Designing a nanobody against a HigA antidote protein

A phenylalanine on one of the target's helices offers a binder a flat, nonpolar ring to lean on, with a leucine and an asparagine close by and glutamates around the edges of the site. The target is a HigA family addiction module antidote protein from Pseudomonadota, possibly just one domain of it, and the binder is a 119-residue nanobody. Every structure and binding outcome here is predicted by computer, and none is measured.

The target sequence is: MRTLGYVTPGDVLREEFLEPLAISGRQLARDIGVAPNRISQLLKGERSVTAETALLLAKRFETSPEFWLNLQNSHDLEKARDKLSASGLSFPEWGPHSSVL

The starting nanobody is: QVQLVESGGGLVQAGGSLRLSCAASGISFRFSTIGWYRQAPGKERELVAGIEGVLGSTYYADSVKGRFTISRDNAKNTVYLQMNSLKPEDTAVYYCAASRAGRIRYDYWGQGTQVTVSS

The two are predicted to dock like this:
Amino acid sequence: MRTLGYVTPGDVLREEFLEPLAISGRQLARDIGVAPNRISQLLKGERSVTAETALLLAKRFETSPEFWLNLQNSHDLEKARDKLSASGLSFPEWGPHSSVL
Amino acid sequence: QVQLVESGGGLVQAGGSLRLSCAASGISFRFSTIGWYRQAPGKERELVAGIEGVLGSTYYADSVKGRFTISRDNAKNTVYLQMNSLKPEDTAVYYCAASRAGRIRYDYWGQGTQVTVSS
């Protein structure tokens, strides 16, 4: 399995929250007041996490809302990096501790 | 069932180095926030280093900045604390703490490992 970036927020929601807590997608939709198809699409990776959804999930699971948005951004960046690297591009290291002169 | 097991503590002379390990079972560190705390006799537990689960951002207490480094090996489900330039005031029991993914508090604690720095 690749790094964090290939995992969708829906995968994390299912694997780290719903399954361990024995909560169905339908129960989650009821708990946070959204249509069941929005949760199903999120779990399938067909829907991105919006700020509204991040706030609702953060409240329900006692996370920060940034946890969910960062998962989305990391997934999107890794996917785009892999696609562009496959076409021949390379990228510098942007880490906070990279390259000290 | 979640278990965190610390290792790597011991006796070391001032100026020396130790590497602590925290191995987990029953929880994946991939999305967890993990912290190293220490507690000296008669003092409150203090957070000395932490690593955030999604971005991997690190935190260090001022007293250890530049000397301690936290890192994570997701393949081994293990977090490390590299402690360099150790001082007698670093003497404490060191605890690993971990959250469930995305949680804003630490849900699990290890048993602790003793670090003793002689002058």

Numbering runs sequentially along each chain, with no antibody scheme. That phenylalanine is the target's F67, and at the start the binder's F31 (CDR1) and V54 (CDR2) both rest on it, while CDR3 reaches the target's E16, F17, E62 and T63. Each trial makes replacements in the parent sequence, meaning the best design up to that point, and is compared with it.

1. Would G53P + R105Q make this binder worse or better at binding the target? Better, the prediction says. In CDR2, G53 has no lasting contact, whereas proline lies against the target's F67. In CDR3, glutamine gives up R105's salt bridge to the target's E62 and finds no new partner. Proline may help by covering the ring and stiffening its loop, though the two replacements are not tested apart. Both enter the parent sequence.

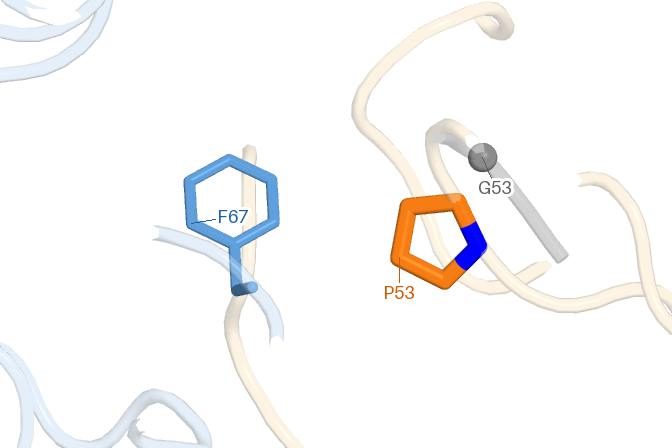
G53P beside the target's F67, with the old side chain in gray, the new one in orange and target residues in blue. Each close-up shows one of several predicted models, with close polar atoms joined by dashes; a bond that most other predictions lack is treated as absent in the text.

2. Is A101Q predicted to be a gain-of-affinity substitution? No, it sharply reduces modelled affinity. The binder's A101, in CDR3, nestles against the target's E16 and F17, and with glutamine there the complex has no reliable placement. A long, polar side chain probably suits this spot beside an aromatic ring poorly. Alanine stays.

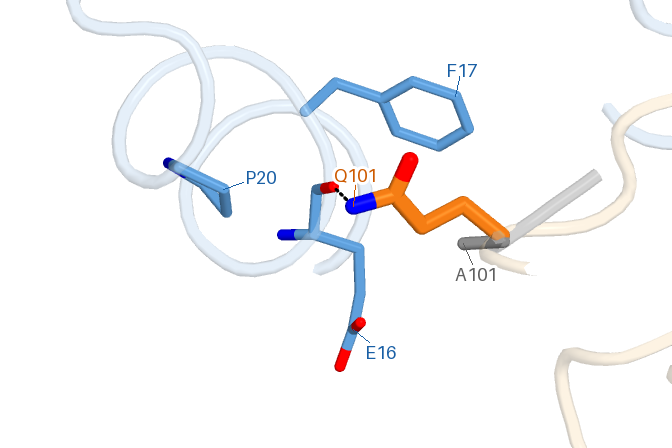
A101Q with the target's E16, F17 and P20.

3. Would F31L + G102Y be worth keeping for binding purposes? No, predicted binding declines steeply. The binder's F31 spans the target's V12, E16, F67 and L71, while G102 in CDR3 grazes F17, F67 and the E62 to S64 loop. The variant cannot be placed with confidence. Leucine may underfill the first site, or tyrosine may crowd the second, and the pair is dropped.

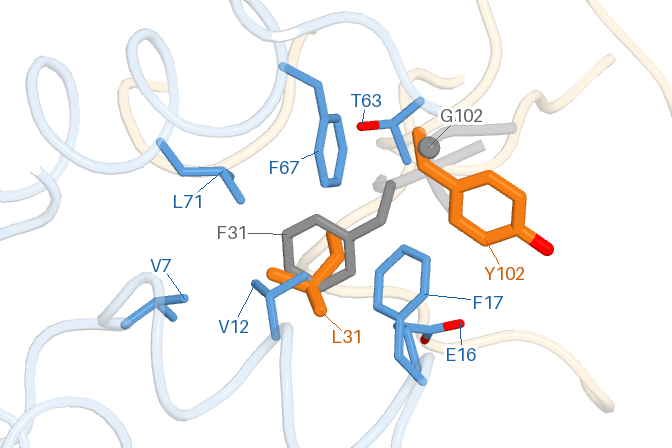
F31L + G102Y among the target's V7, V12, E16, F17, T63, F67 and L71.

4. What is the binding outcome of F31K + A101L + G102W? Severely impaired binding is predicted. F31's largely nonpolar contacts, A101's fit against the target's F17 and G102's light touch give way to an uncertain arrangement. A charge in a greasy patch and extra bulk in a close-fitting loop are both plausible causes. The parent sequence stands.

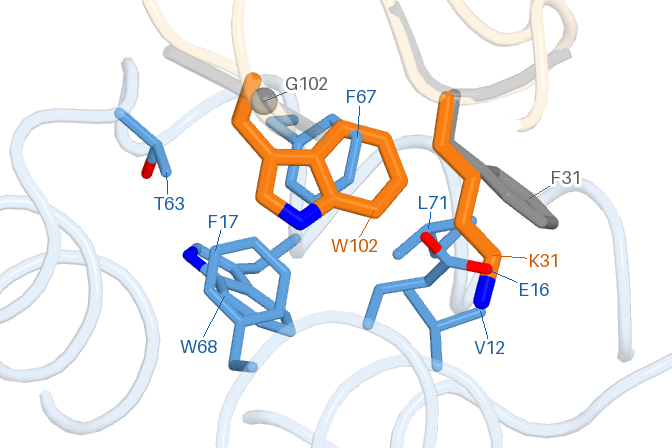
G102W and F31K overlaid on the parent's pose, near the target's V12, E16, F17, T63, F67, W68 and L71.

5. Suppose L55Y + S57R were present. Would this become a poorer binder? Yes, a much poorer one in the model. In CDR2, L55 leans on the target's N70 and S57 has no regular partner. Both new side chains are larger, but no dependable binding geometry emerges to show whether either is in the way. Neither is kept.

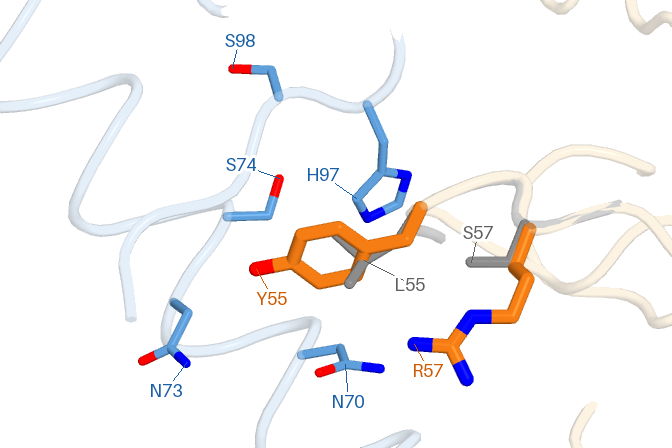
L55Y + S57R overlaid on the parent's pose, with the target's N70, N73, S74, H97 and S98.

6. Would R30L + R103E weaken binding or strengthen it? It is expected to weaken it greatly. R30 in CDR1 only brushes the target's V7, while R103 in CDR3 forms a salt bridge with the target's E62. The variant has no convincing fit. Placing one glutamate near another could be repulsive, although the leucine's share is unknown. Both arginines remain.

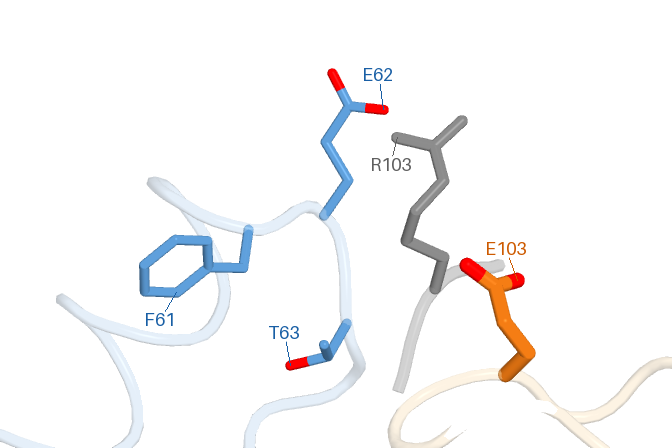
R103E next to the target's F61, E62 and T63.

7. Does P53K + S57A raise affinity? No, computed affinity falls a long way. The binder's P53 sits on the target's F67, S57 has no stable contact, and the variant's position on the target is unresolved. Trading a compact ring for a long, charged chain is the likelier culprit, but that is an inference from a paired change. It is discarded.

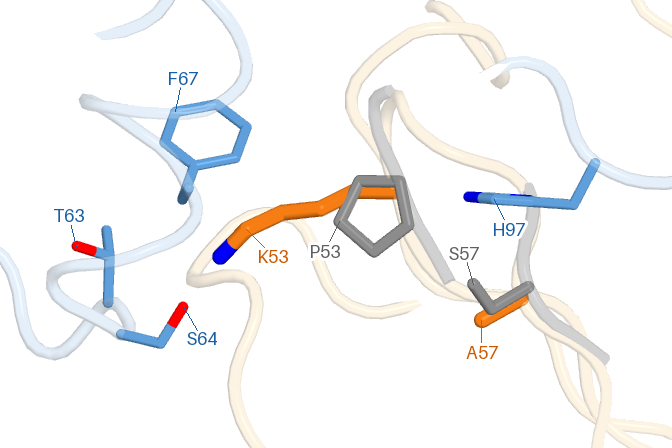
P53K + S57A overlaid on the parent's pose, near the target's T63, S64, F67 and H97.

8. If R30V + V54W + I104Y were adopted, would they earn their place? Not especially, as predicted binding barely changes. Position 30 loses its faint contact with the target's V7. At 54, tryptophan keeps the target's N70 and L71 and hydrogen-bonds to S74, but lets go of F67. In CDR3, I104 only skims the target's E62 and S64, whereas tyrosine settles on E62 and T63. The binder's F31 also loses the target's L71. Gains and losses seem to cancel, and the parent sequence is unchanged.

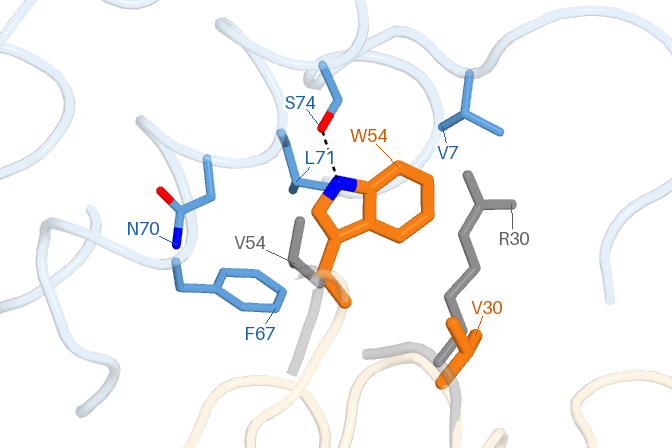
V54W and R30V with the target's V7, F67, N70, L71 and S74.

9. How does binding fare with P53I? It is heavily impaired in the prediction. Proline's contact with the target's F67 gives way to a complex with no trustworthy orientation. Isoleucine is nonpolar too, so greasiness alone appears insufficient here. Its branched bulk may not fit, or the loop may favor proline's backbone shape. Proline is retained.

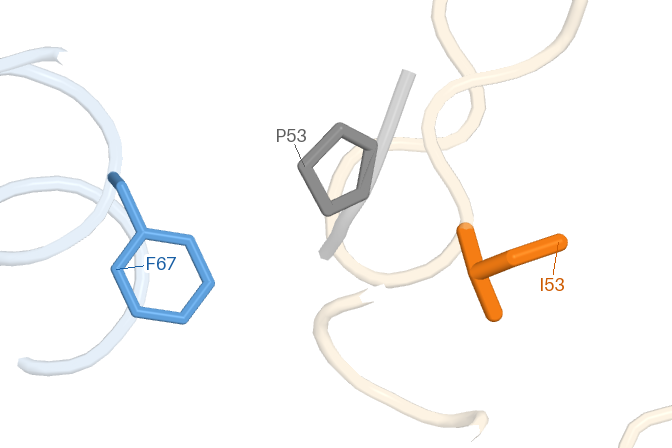
P53I overlaid on the parent's pose beside the target's F67.

10. Suppose the binder carried R103Y. Would it bind less well? Yes, it is predicted to be a poorer binder. Arginine's salt bridge to the target's E62 is exchanged for a ring against F17 and a hydrogen bond to the backbone of the target's F61. Those contacts look reasonable and do not explain the decline by themselves, though a bulky ring may be awkward for this loop. Tyrosine is not adopted.

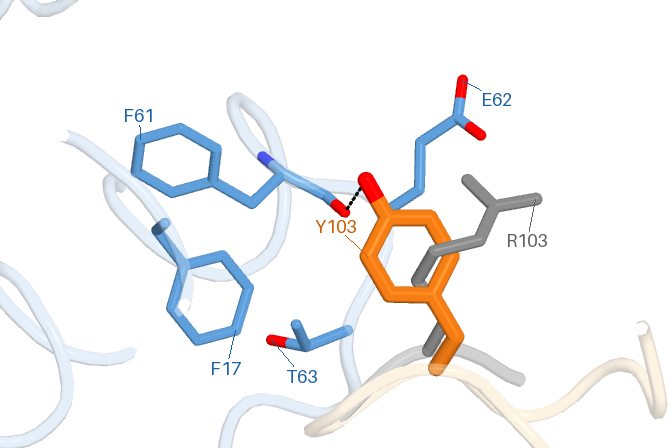
R103Y among the target's F17, F61, E62 and T63.

11. Would V54F + G102Y + R103H leave binding worse or better? Far worse, as modelled. In the parent, V54 fits against the target's F67, N70 and L71, G102 lies lightly on the surface, and R103 pairs with the target's E62. With rings at all these positions, no credible complex appears. Every variant so far with an aromatic residue at 102 has done badly, which suggests crowding without isolating it. The set is left behind.

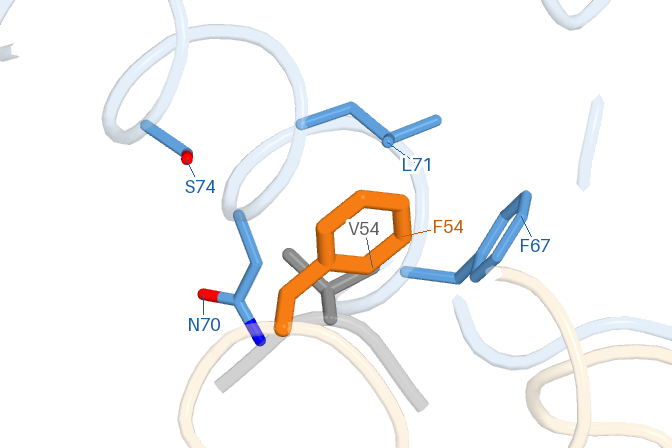
V54F overlaid on the parent's pose, with the target's F67, N70, L71 and S74.

12. Is P53G + L55I a gain for affinity? No, it lowers predicted affinity. Going back to glycine removes position 53's contact with the target's F67. Isoleucine at 55 still meets the target's N70, but the binder shifts its seat. This fits a useful role for proline, although isoleucine could contribute to the loss. P53 and L55 stay.

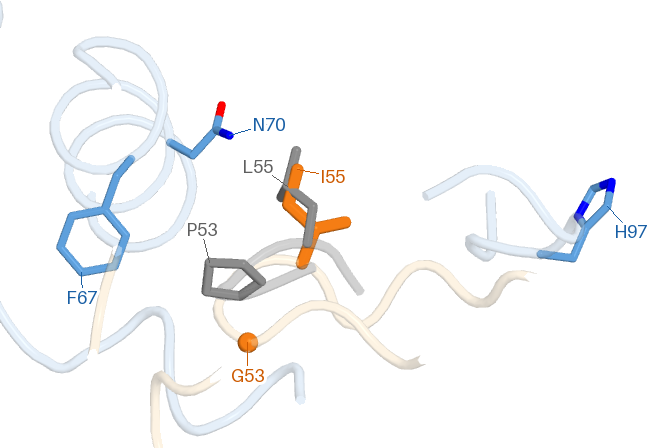
L55I and P53G near the target's F67, N70 and H97.

13. Would R103G be worth keeping? Yes, predicted binding improves with it. The salt bridge to the target's E62 disappears, and glycine hardly reaches that residue. The contacts do not account for the gain. Since tyrosine does worse and glycine better, CDR3 may benefit from less bulk or more backbone freedom here, and an exposed salt bridge is often worth little in water. G103 joins the parent sequence.

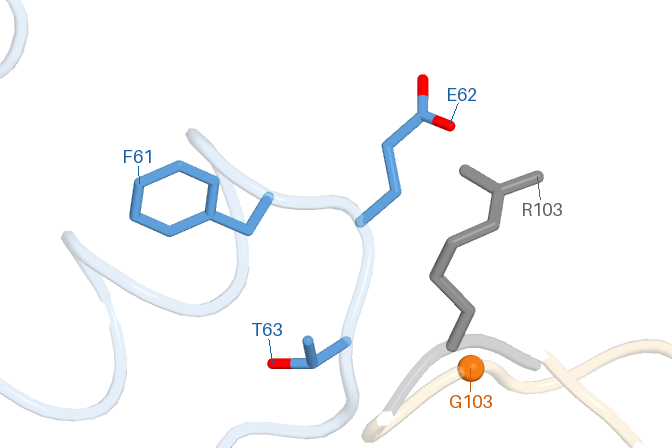
R103G beside the target's F61, E62 and T63.

14. What does G56M + S99T + Q105R do to binding? The model gives improved binding. Position 56 in CDR2 and positions 99 and 105 in CDR3 have no persistent target contact before or after. The changes show up elsewhere: the binder's S28 hydrogen-bonds to the target's E16, G102 forms a backbone-to-backbone hydrogen bond with the target's S64, and I104 rests against S64 too. The replacements may act indirectly through loop shape, and none can be credited alone. All three are carried forward, restoring the original R105.

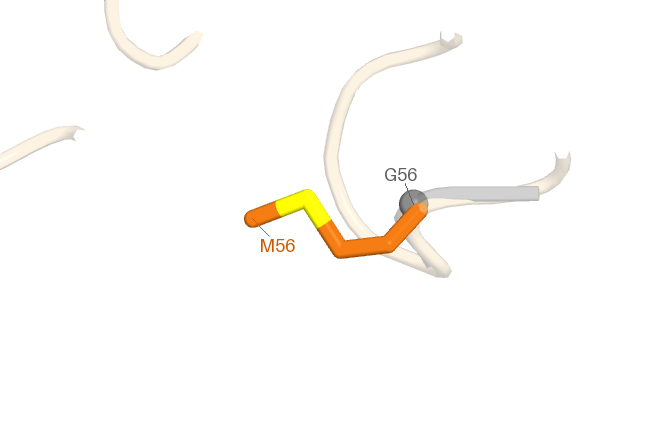
G56M, with no target residue close enough to be drawn.

15. Suppose F31N + V54H + L55S were present. Would the binder be poorer for it? Yes, far poorer by prediction. Asparagine at 31 still touches the target's V12 and F67 but loses E16 and L71. Histidine at 54 keeps the target's F67, N70 and L71, and serine at 55 keeps N70. Many contacts thus survive, but polar groups now cover a largely nonpolar surface, probably a costly exchange. None is kept.

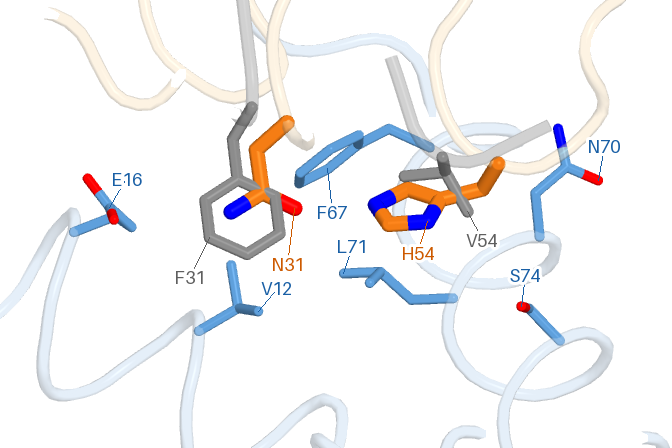
V54H and F31N with the target's V12, E16, F67, N70, L71 and S74.

16. Would F31W + G102A hurt binding or help it? It is predicted to hurt. Tryptophan keeps F31's partners and adds the target's V7. Alanine preserves the backbone hydrogen bond to the target's S64 and adds contact with T63 and F67. However, the binder's A101 comes away from the target's F17, so the extra bulk may disturb an already close fit. The parent sequence holds.

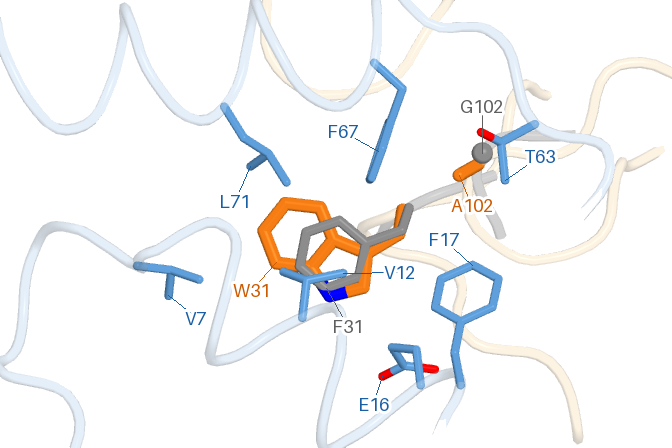
F31W + G102A among the target's V7, V12, E16, F17, T63, F67 and L71.

17. Is A101V a gain-of-affinity substitution? No, computed affinity is essentially unchanged. Alanine touches the target's F17, and valine extends that to E16 and F67 with no clear benefit. Set beside the glutamine result, this suggests the position accepts small, nonpolar side chains. Alanine remains.

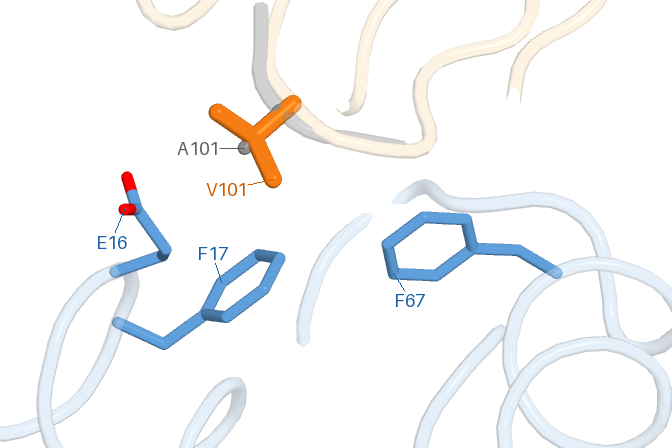
A101V with the target's E16, F17 and F67.

The best design overall comes from trial 14 and differs from the start by G53P + G56M + S99T + R103G. It is predicted to bind far better than the starting nanobody, with moderate confidence in the modelled interface.

Its sequence is: QVQLVESGGGLVQAGGSLRLSCAASGISFRFSTIGWYRQAPGKERELVAGIEPVLMSTYYADSVKGRFTISRDNAKNTVYLQMNSLKPEDTAVYYCAATRAGGIRYDYWGQGTQVTVSS

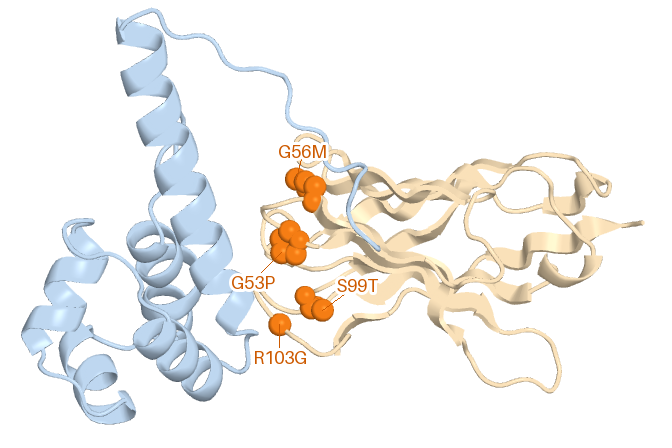
The final complex, with the target in pale blue, the binder in pale orange and the side chains that differ from the start as orange spheres.

For this target, the predictions favor a close, nonpolar cover over F67 and its helical neighbors. The binder supplies it with phenylalanine at 31, reaching the target's V12, E16, F67 and L71, proline at 53 on F67, valine at 54 across F67, N70 and L71, and leucine at 55 on N70. At the edge, the binder's S28 hydrogen-bonds to the target's E16.

In CDR3, the predictions favor small residues: alanine or valine at 101 against the target's F17, glycine at 102 with its backbone bonded to the target's S64, and glycine at 103. The binder's I104 then lies on the target's T63 and S64, and no salt bridge to E62 appears necessary.

The predictions disfavor isoleucine at 53, glutamine at 101 and tyrosine at 103. On the weaker evidence of combined replacements, they also argue against polar or charged side chains over the F67 patch, aromatic rings at 102 and an acid facing the target's E62. Added contact alone is a poor guide here, since larger side chains repeatedly touch more of the target without improving predicted binding.